Fitting a nanobody to a Streptomyces oxidoreductase

How can a binder cover a surface that is both oily and charged? The target is an SDR family NAD(P)-dependent oxidoreductase from Streptomyces, possibly just one domain of it. At this mostly helical site, alanines and larger hydrophobic residues lie among arginines and glutamates. Covering the nonpolar groups is favorable, but taking water away from a charge is costly unless the binder supplies a partner.

Target sequence: MTSALGGRPLEGLSAIVTGAGRGLGRVEALELARLGAAVVVNDYGRPGRDGSGEVSTGPAEEVAAEIRAAGGRAVAHIGDVSDHEQARELVALAVARFGKLDILVNNAGILRDRMVFSMSEDEWDSVVRVHLKGHFNTIRFASAHWRARAKSGEGGGEPDRVEVSLEMNPNDRVPLVPGKGKKQSS

Starting nanobody: EVQLVESGGGLVQPGGSLRLSCAASGSTLDDILKAWYRQAPGKGRELVAGIFLTGSTDYADSVKGRFTISRDNAKNTLYLQMNSLRPEDTAVYYCAFIGQYPETIGLKVYWGQGTLVTVSS

The predicted pose of the binder on its target:
Amino acid sequence: MTSALGGRPLEGLSAIVTGAGRGLGRVEALELARLGAAVVVNDYGRPGRDGSGEVSTGPAEEVAAEIRAAGGRAVAHIGDVSDHEQARELVALAVARFGKLDILVNNAGILRDRMVFSMSEDEWDSVVRVHLKGHFNTIRFASAHWRARAKSGEGGGEPDRVEVSLEMNPNDRVPLVPGKGKKQSS
Amino acid sequence: EVQLVESGGGLVQPGGSLRLSCAASGSTLDDILKAWYRQAPGKGRELVAGIFLTGSTDYADSVKGRFTISRDNAKNTLYLQMNSLRPEDTAVYYCAFIGQYPETIGLKVYWGQGTLVTVSS
């Protein structure tokens, strides 16, 4: 991929990347933006455990700011996609900021580096909840948006939409980051 | 159908302040995001500020620190406090309520008629 003048094939498109404040999600968000897409960078952030106990806007906003500094378009969304209403808000934000949603990258909940035998049941249940329910929520609201848009004739129909899902990541039994009492968006 | 009526626009000097209001009436809508947009002459319509049902807010970089979005859910009214106004803030400002019906329908945006804000000496 190149930043040459002809190398922005996603110009005019908009994307959501879930779990994009770090790791693979961050790389995906940066690459989509480099290719010309406007990007909603979603990450649920750290729970309010800084000096004041408030939720930091850190990881999602850091990536969004990085995209903007490189000349791209991005906005951060702090939210847990396994929460039905927050996933709905995520899709709404993409439409409000960029007029539409074309690309969905379901990255949140991906695990890479955790030994399965060391996981508690609660840790495993959390991974399953984020990975499966979060993907369902974002796909549901994105698909509803795409269906409604196609019915209105807006955007020339369905050929421009792209859905990327990591439904069965081979490493979903190995949490990307969260150890005991620690969460890491992926 | 939801009807949105903006008020509070007008002529103001640079550095001044205005408060825009948007009164909503009509049928119930499951609003996800209530927002102010603006359209300057010869430009496209852009988001200025939004407030989610949860209370989280989103601001265009050009207005951060100067504009504050707020709402009164009991009165179904959306506000935009605009401070330290600049000539480049001159635009028609539109209120928008954005909602998504359950699984069978995508996002729906209701627009107001707009209120003109002019910032000039």

Numbering runs sequentially along each chain and follows no antibody scheme. All structures and binding changes here are computed predictions, with nothing measured at the bench. Each variant is built on and compared with the parent, the best design so far.

1. What happens with F to Y at position 52? This CDR2 phenylalanine lies against the target's E89 and L93. Prediction: the mutation is harmful, and the parent stays. The variant cannot be placed reliably on the target, so its contacts are unknown. Tyrosine adds only a hydroxyl, which may lack room or a hydrogen-bonding partner here.

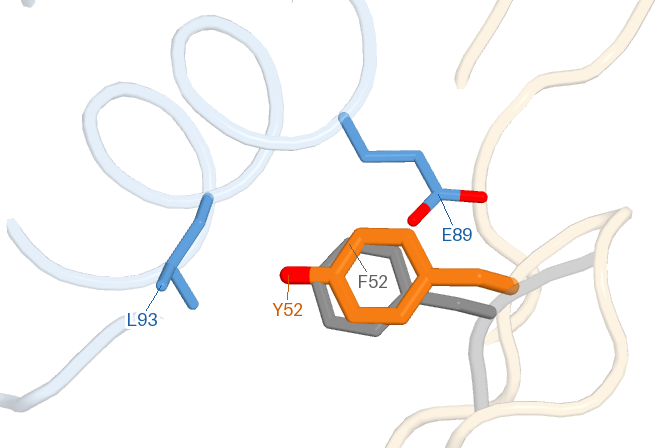
F to Y at position 52 beside E89 and L93, with the old side chain gray, the new one orange and target residues blue. In every panel, a dashed line is a polar contact in that particular model; the text follows the consensus of the predictions, so the two can differ.

2. How does D to E at position 58 fare? In CDR2, D58 forms a salt bridge with the target's R97. Prediction: a loss, with no dependable binding arrangement. Glutamate keeps the charge but adds a methylene, which suggests that reach matters.

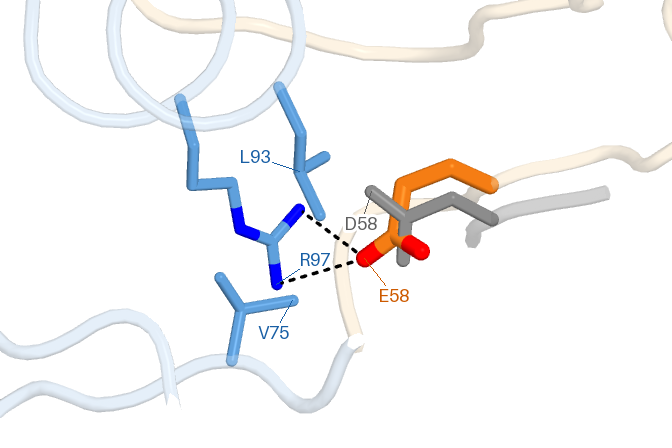
D to E at position 58, with the target's V75, L93 and R97.

3. And what of D to N at position 58, the same partner of the target's R97? Prediction: this is harmful, and the complex is again uncertain. Asparagine keeps roughly the size but drops the charge. Together, the two variants suggest that the bridge needs a side chain both short and negative, and D58 stays.

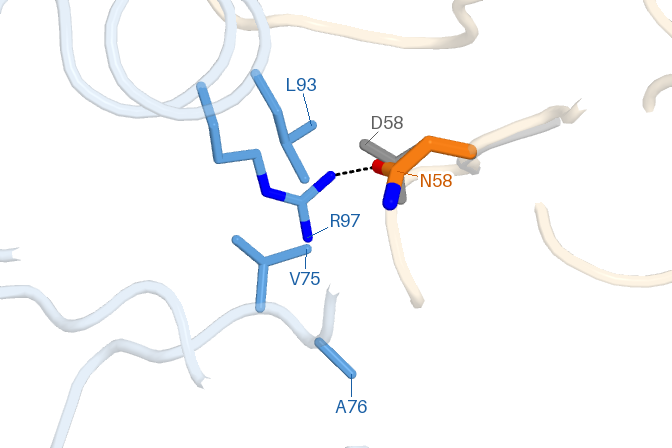
D to N at position 58, near the target's V75, A76, L93 and R97.

4. What follows from E to W at position 103? This CDR3 glutamate has no lasting contact with the target. Prediction: a loss, with the nanobody's placement in doubt. The parent's contacts do not explain it, though exchanging a charge for a large ring could alter the loop's shape.

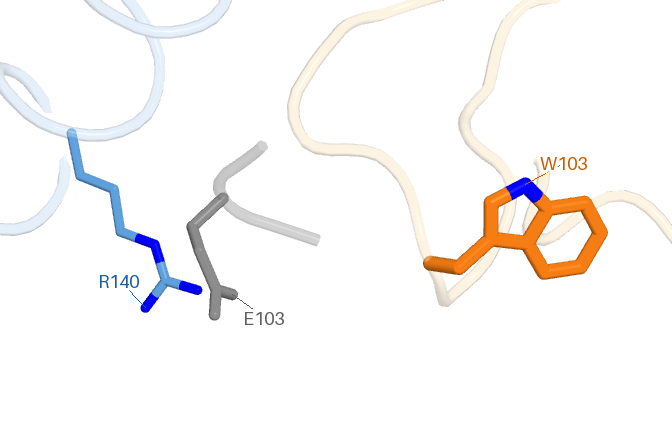
E to W at position 103, overlaid on the parent's pose, with the target's R140.

5. What does G to W at position 106 do? The CDR3 glycine only grazes the target's A144, H145 and A148. Prediction: it is harmful, and no trustworthy complex emerges. The indole may crowd that helix, or the loop may need a backbone conformation that glycine adopts easily.

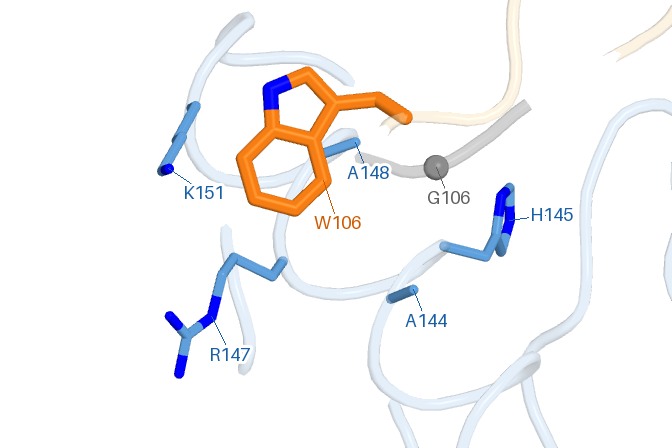
G to W at position 106, overlaid on the parent's pose, with the target's A144, H145, R147, A148 and K151.

6. How about I to S at position 32? This CDR1 isoleucine rests on the target's R88, E89 and A92. Prediction: a loss, leaving the binding mode unresolved. Arginine and glutamate have nonpolar stems, and a small polar serine probably cannot cover these and the alanine as isoleucine does.

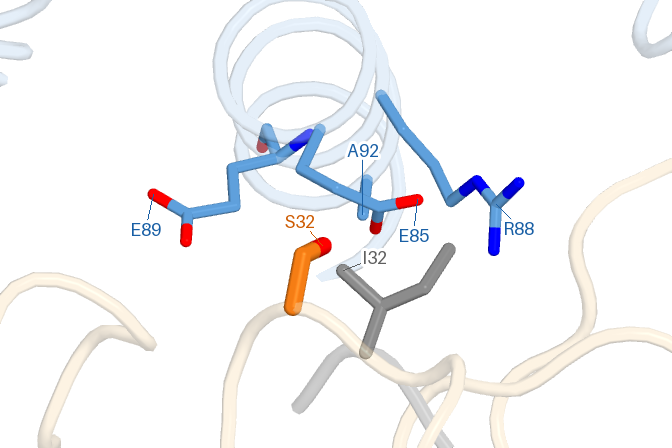
I to S at position 32, with the target's E85, R88, E89 and A92.

7. What comes of combining F to N at position 52, Y to D at position 59 and Q to M at position 100? In CDR2, F52 contacts the target's E89 and L93, and the backbone of Y59 hydrogen-bonds to R97. In CDR3, Q100 brushes the target's R88, F141 and A144. Prediction: the set is harmful and yields no reliable placement. Losing the ring at 52 is a plausible cause, but the three effects cannot be separated. The starting design remains the parent.

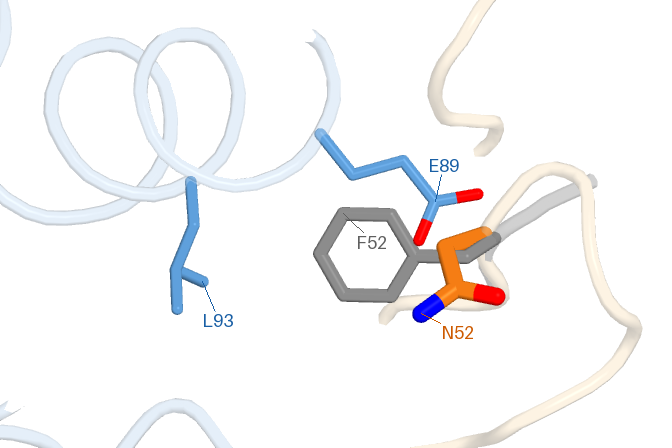
F to N at position 52, overlaid on the parent's pose, with the target's E89 and L93.

8. Where does T to S at position 54 lead? This CDR2 threonine sits against the target's E89. Prediction: a gain, and the variant becomes the parent. S54 hydrogen-bonds to E89, while the binder's I105 settles onto the target's R140 and F141. Removing the methyl may free the hydroxyl to face the carboxylate, and the new CDR3 contacts may also contribute.

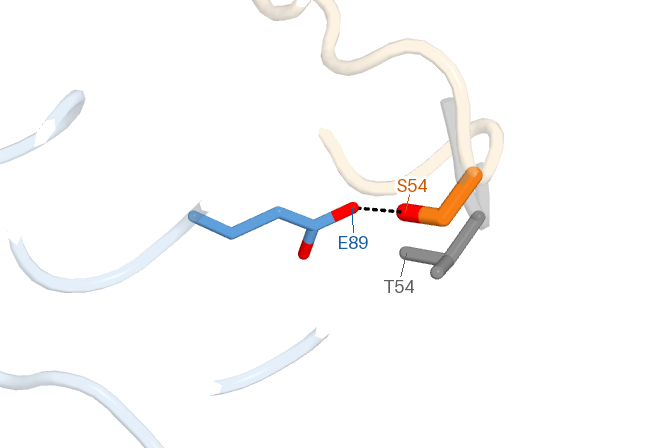
T to S at position 54, next to the target's E89.

9. What is the effect of L to Y at position 107? This CDR3 leucine covers the target's V91, A92 and V95. Prediction: the mutation is harmless but brings no clear gain, so leucine stays. Y107 still touches V91 and A92 and hydrogen-bonds to the backbone of the target's R88. However, it leaves V95, and the binder's I105 loses the target's F141. The new bond and the lost packing may cancel.

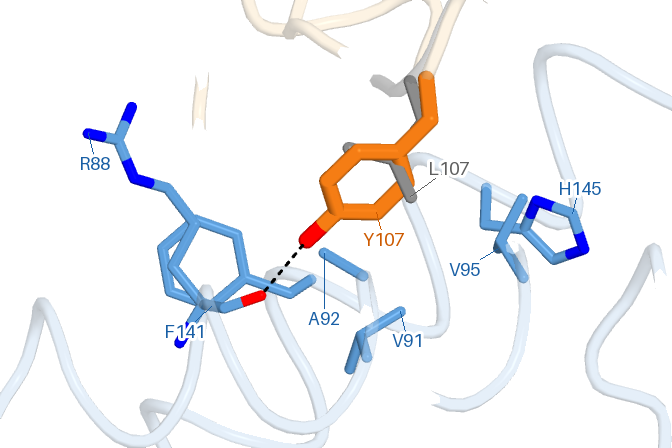
L to Y at position 107, among the target's R88, V91, A92, V95, F141 and H145.

10. What about I to L at position 105? This CDR3 isoleucine now contacts the target's R140, F141 and A144. Prediction: a large gain, giving a new parent. L105 keeps R140 and F141 but gives up A144. Elsewhere, the binder's Q100 meets the target's F141, and its L107 loses V91. Added contact hardly explains so large a change. Leucine branches one carbon farther from the backbone than its isomer, which may suit the loop or the neighboring ring better.

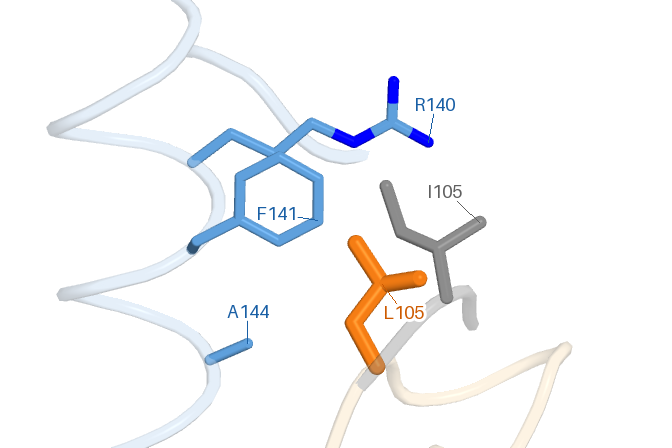
I to L at position 105, with the target's R140, F141 and A144.

11. How do D to L at position 31, L to N at position 53 and V to T at position 109 fare together? D31 in CDR1 skims the target's R88, L53 in CDR2 skims R88 and E89, and V109 in CDR3 has no regular contact. Prediction: the combination is helpful, and all three carry forward. L31 still only skims R88, while N53 and T109 make no stable contact. The binder's unmutated D30 gains a salt bridge to R88. The benefit may be indirect, and no single mutation can claim it.

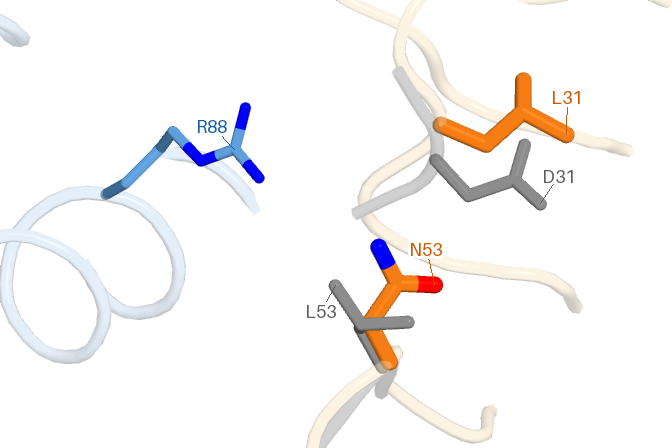
D to L at position 31 and L to N at position 53, with the target's R88.

12. What happens with I to F at position 98? This CDR3 isoleucine leans on the target's A96. Prediction: essentially no change, and the parent stands. F98 touches the same alanine, whose small methyl group probably offers little more to a larger side chain.

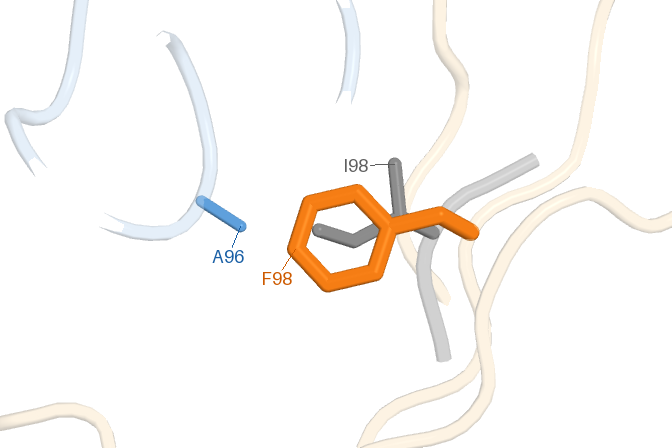
I to F at position 98, beside the target's A96.

13. What does D to G at position 30 do? This CDR1 aspartate makes the salt bridge to the target's R88. Prediction: the mutation is harmless, without displacing the parent. G30 has no persistent target contact, so the bridge seems dispensable, perhaps because water can readily take its place. That also makes it a doubtful explanation for the predicted gain in variant 11.

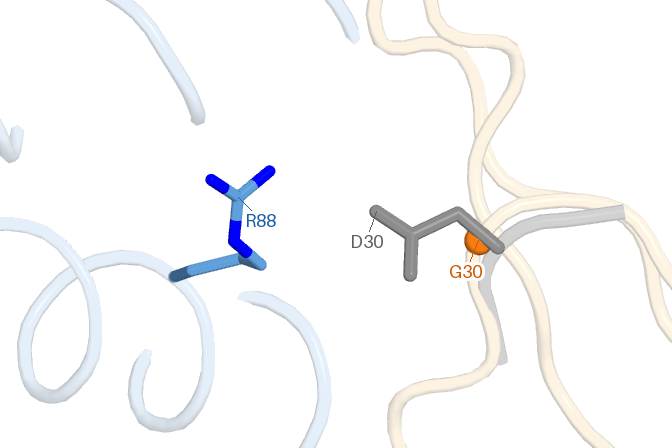
D to G at position 30, near the target's R88.

14. What results from L to A at position 31, L to M at position 33 and G to I at position 99? In CDR1, L31 lightly touches the target's R88 and L33 its A96, while G99 in CDR3 makes no steady contact. Prediction: the set is neutral and is not carried forward. M33 packs against A96, but A31 and I99 have no stable target partner. The D30 bridge disappears, as does a like-charge approach between the binder's K64 and the target's R68. These changes may each be minor or may offset one another.

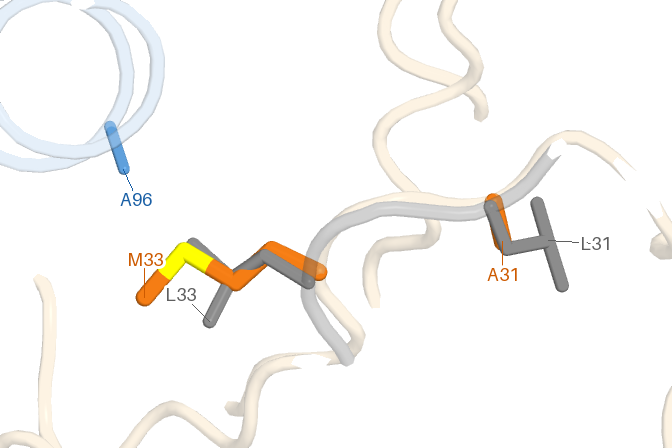
L to M at position 33 and L to A at position 31, with the target's A96.

15. How does L to W at position 107 fare? In this parent, the leucine contacts the target's A92 and V95. Prediction: a loss, so leucine stays. W107 reaches the target's R88, V91, A92, F141 and H145 and hydrogen-bonds to the backbone of F141, but leaves V95. The binder's I32 loses A92, and its framework residues D61 and K64 no longer meet the target's R68. Since tyrosine was tolerated in an earlier parent, the bulkier indole may be shifting the whole nanobody.

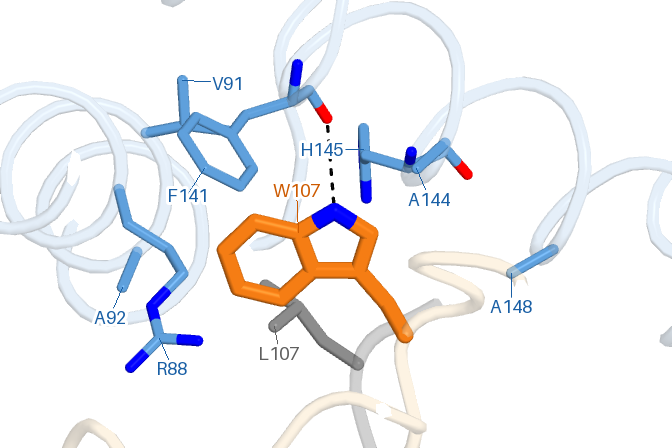
L to W at position 107, among the target's R88, V91, A92, F141, A144, H145 and A148.

The best design overall is variant 11, carrying L31, N53, S54, L105 and T109. It has a confidently modelled interface and a large predicted gain over the start.

Final nanobody: EVQLVESGGGLVQPGGSLRLSCAASGSTLDLILKAWYRQAPGKGRELVAGIFNSGSTDYADSVKGRFTISRDNAKNTLYLQMNSLRPEDTAVYYCAFIGQYPETLGLKTYWGQGTLVTVSS

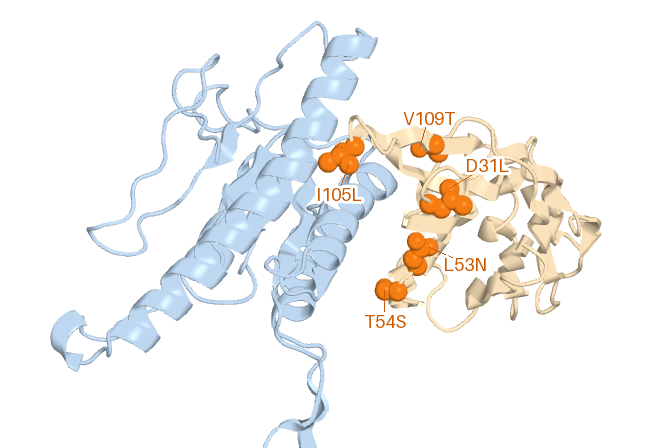
The final complex, with the target pale blue, the nanobody pale orange and side chains that differ from the start as orange spheres.

So what does this target want? The predictions favor well-fitted nonpolar side chains on the binder: isoleucine at 32 against the target's R88, E89 and A92, phenylalanine at 52 against E89 and L93, and leucine at 105 against R140 and F141. Leucine suffices at 107, over A92 and V95, and either isoleucine or phenylalanine serves at 98, over A96.

The favored polar partners are short: aspartate at 58 for the target's R97 and serine at 54 for E89. The final model also has hydrogen bonds from the binder's Y37 to the A96 backbone, its Y59 backbone to R97 and its Q100 to R88, plus a salt bridge from its D61 to R68, though none was tested alone.

The predictions argue against tryptophan at 103, 106 or 107, tyrosine at 52, serine at 32, and lengthening or neutralizing D58. At this site they reward the fit of a side chain more than the extent of its contacts.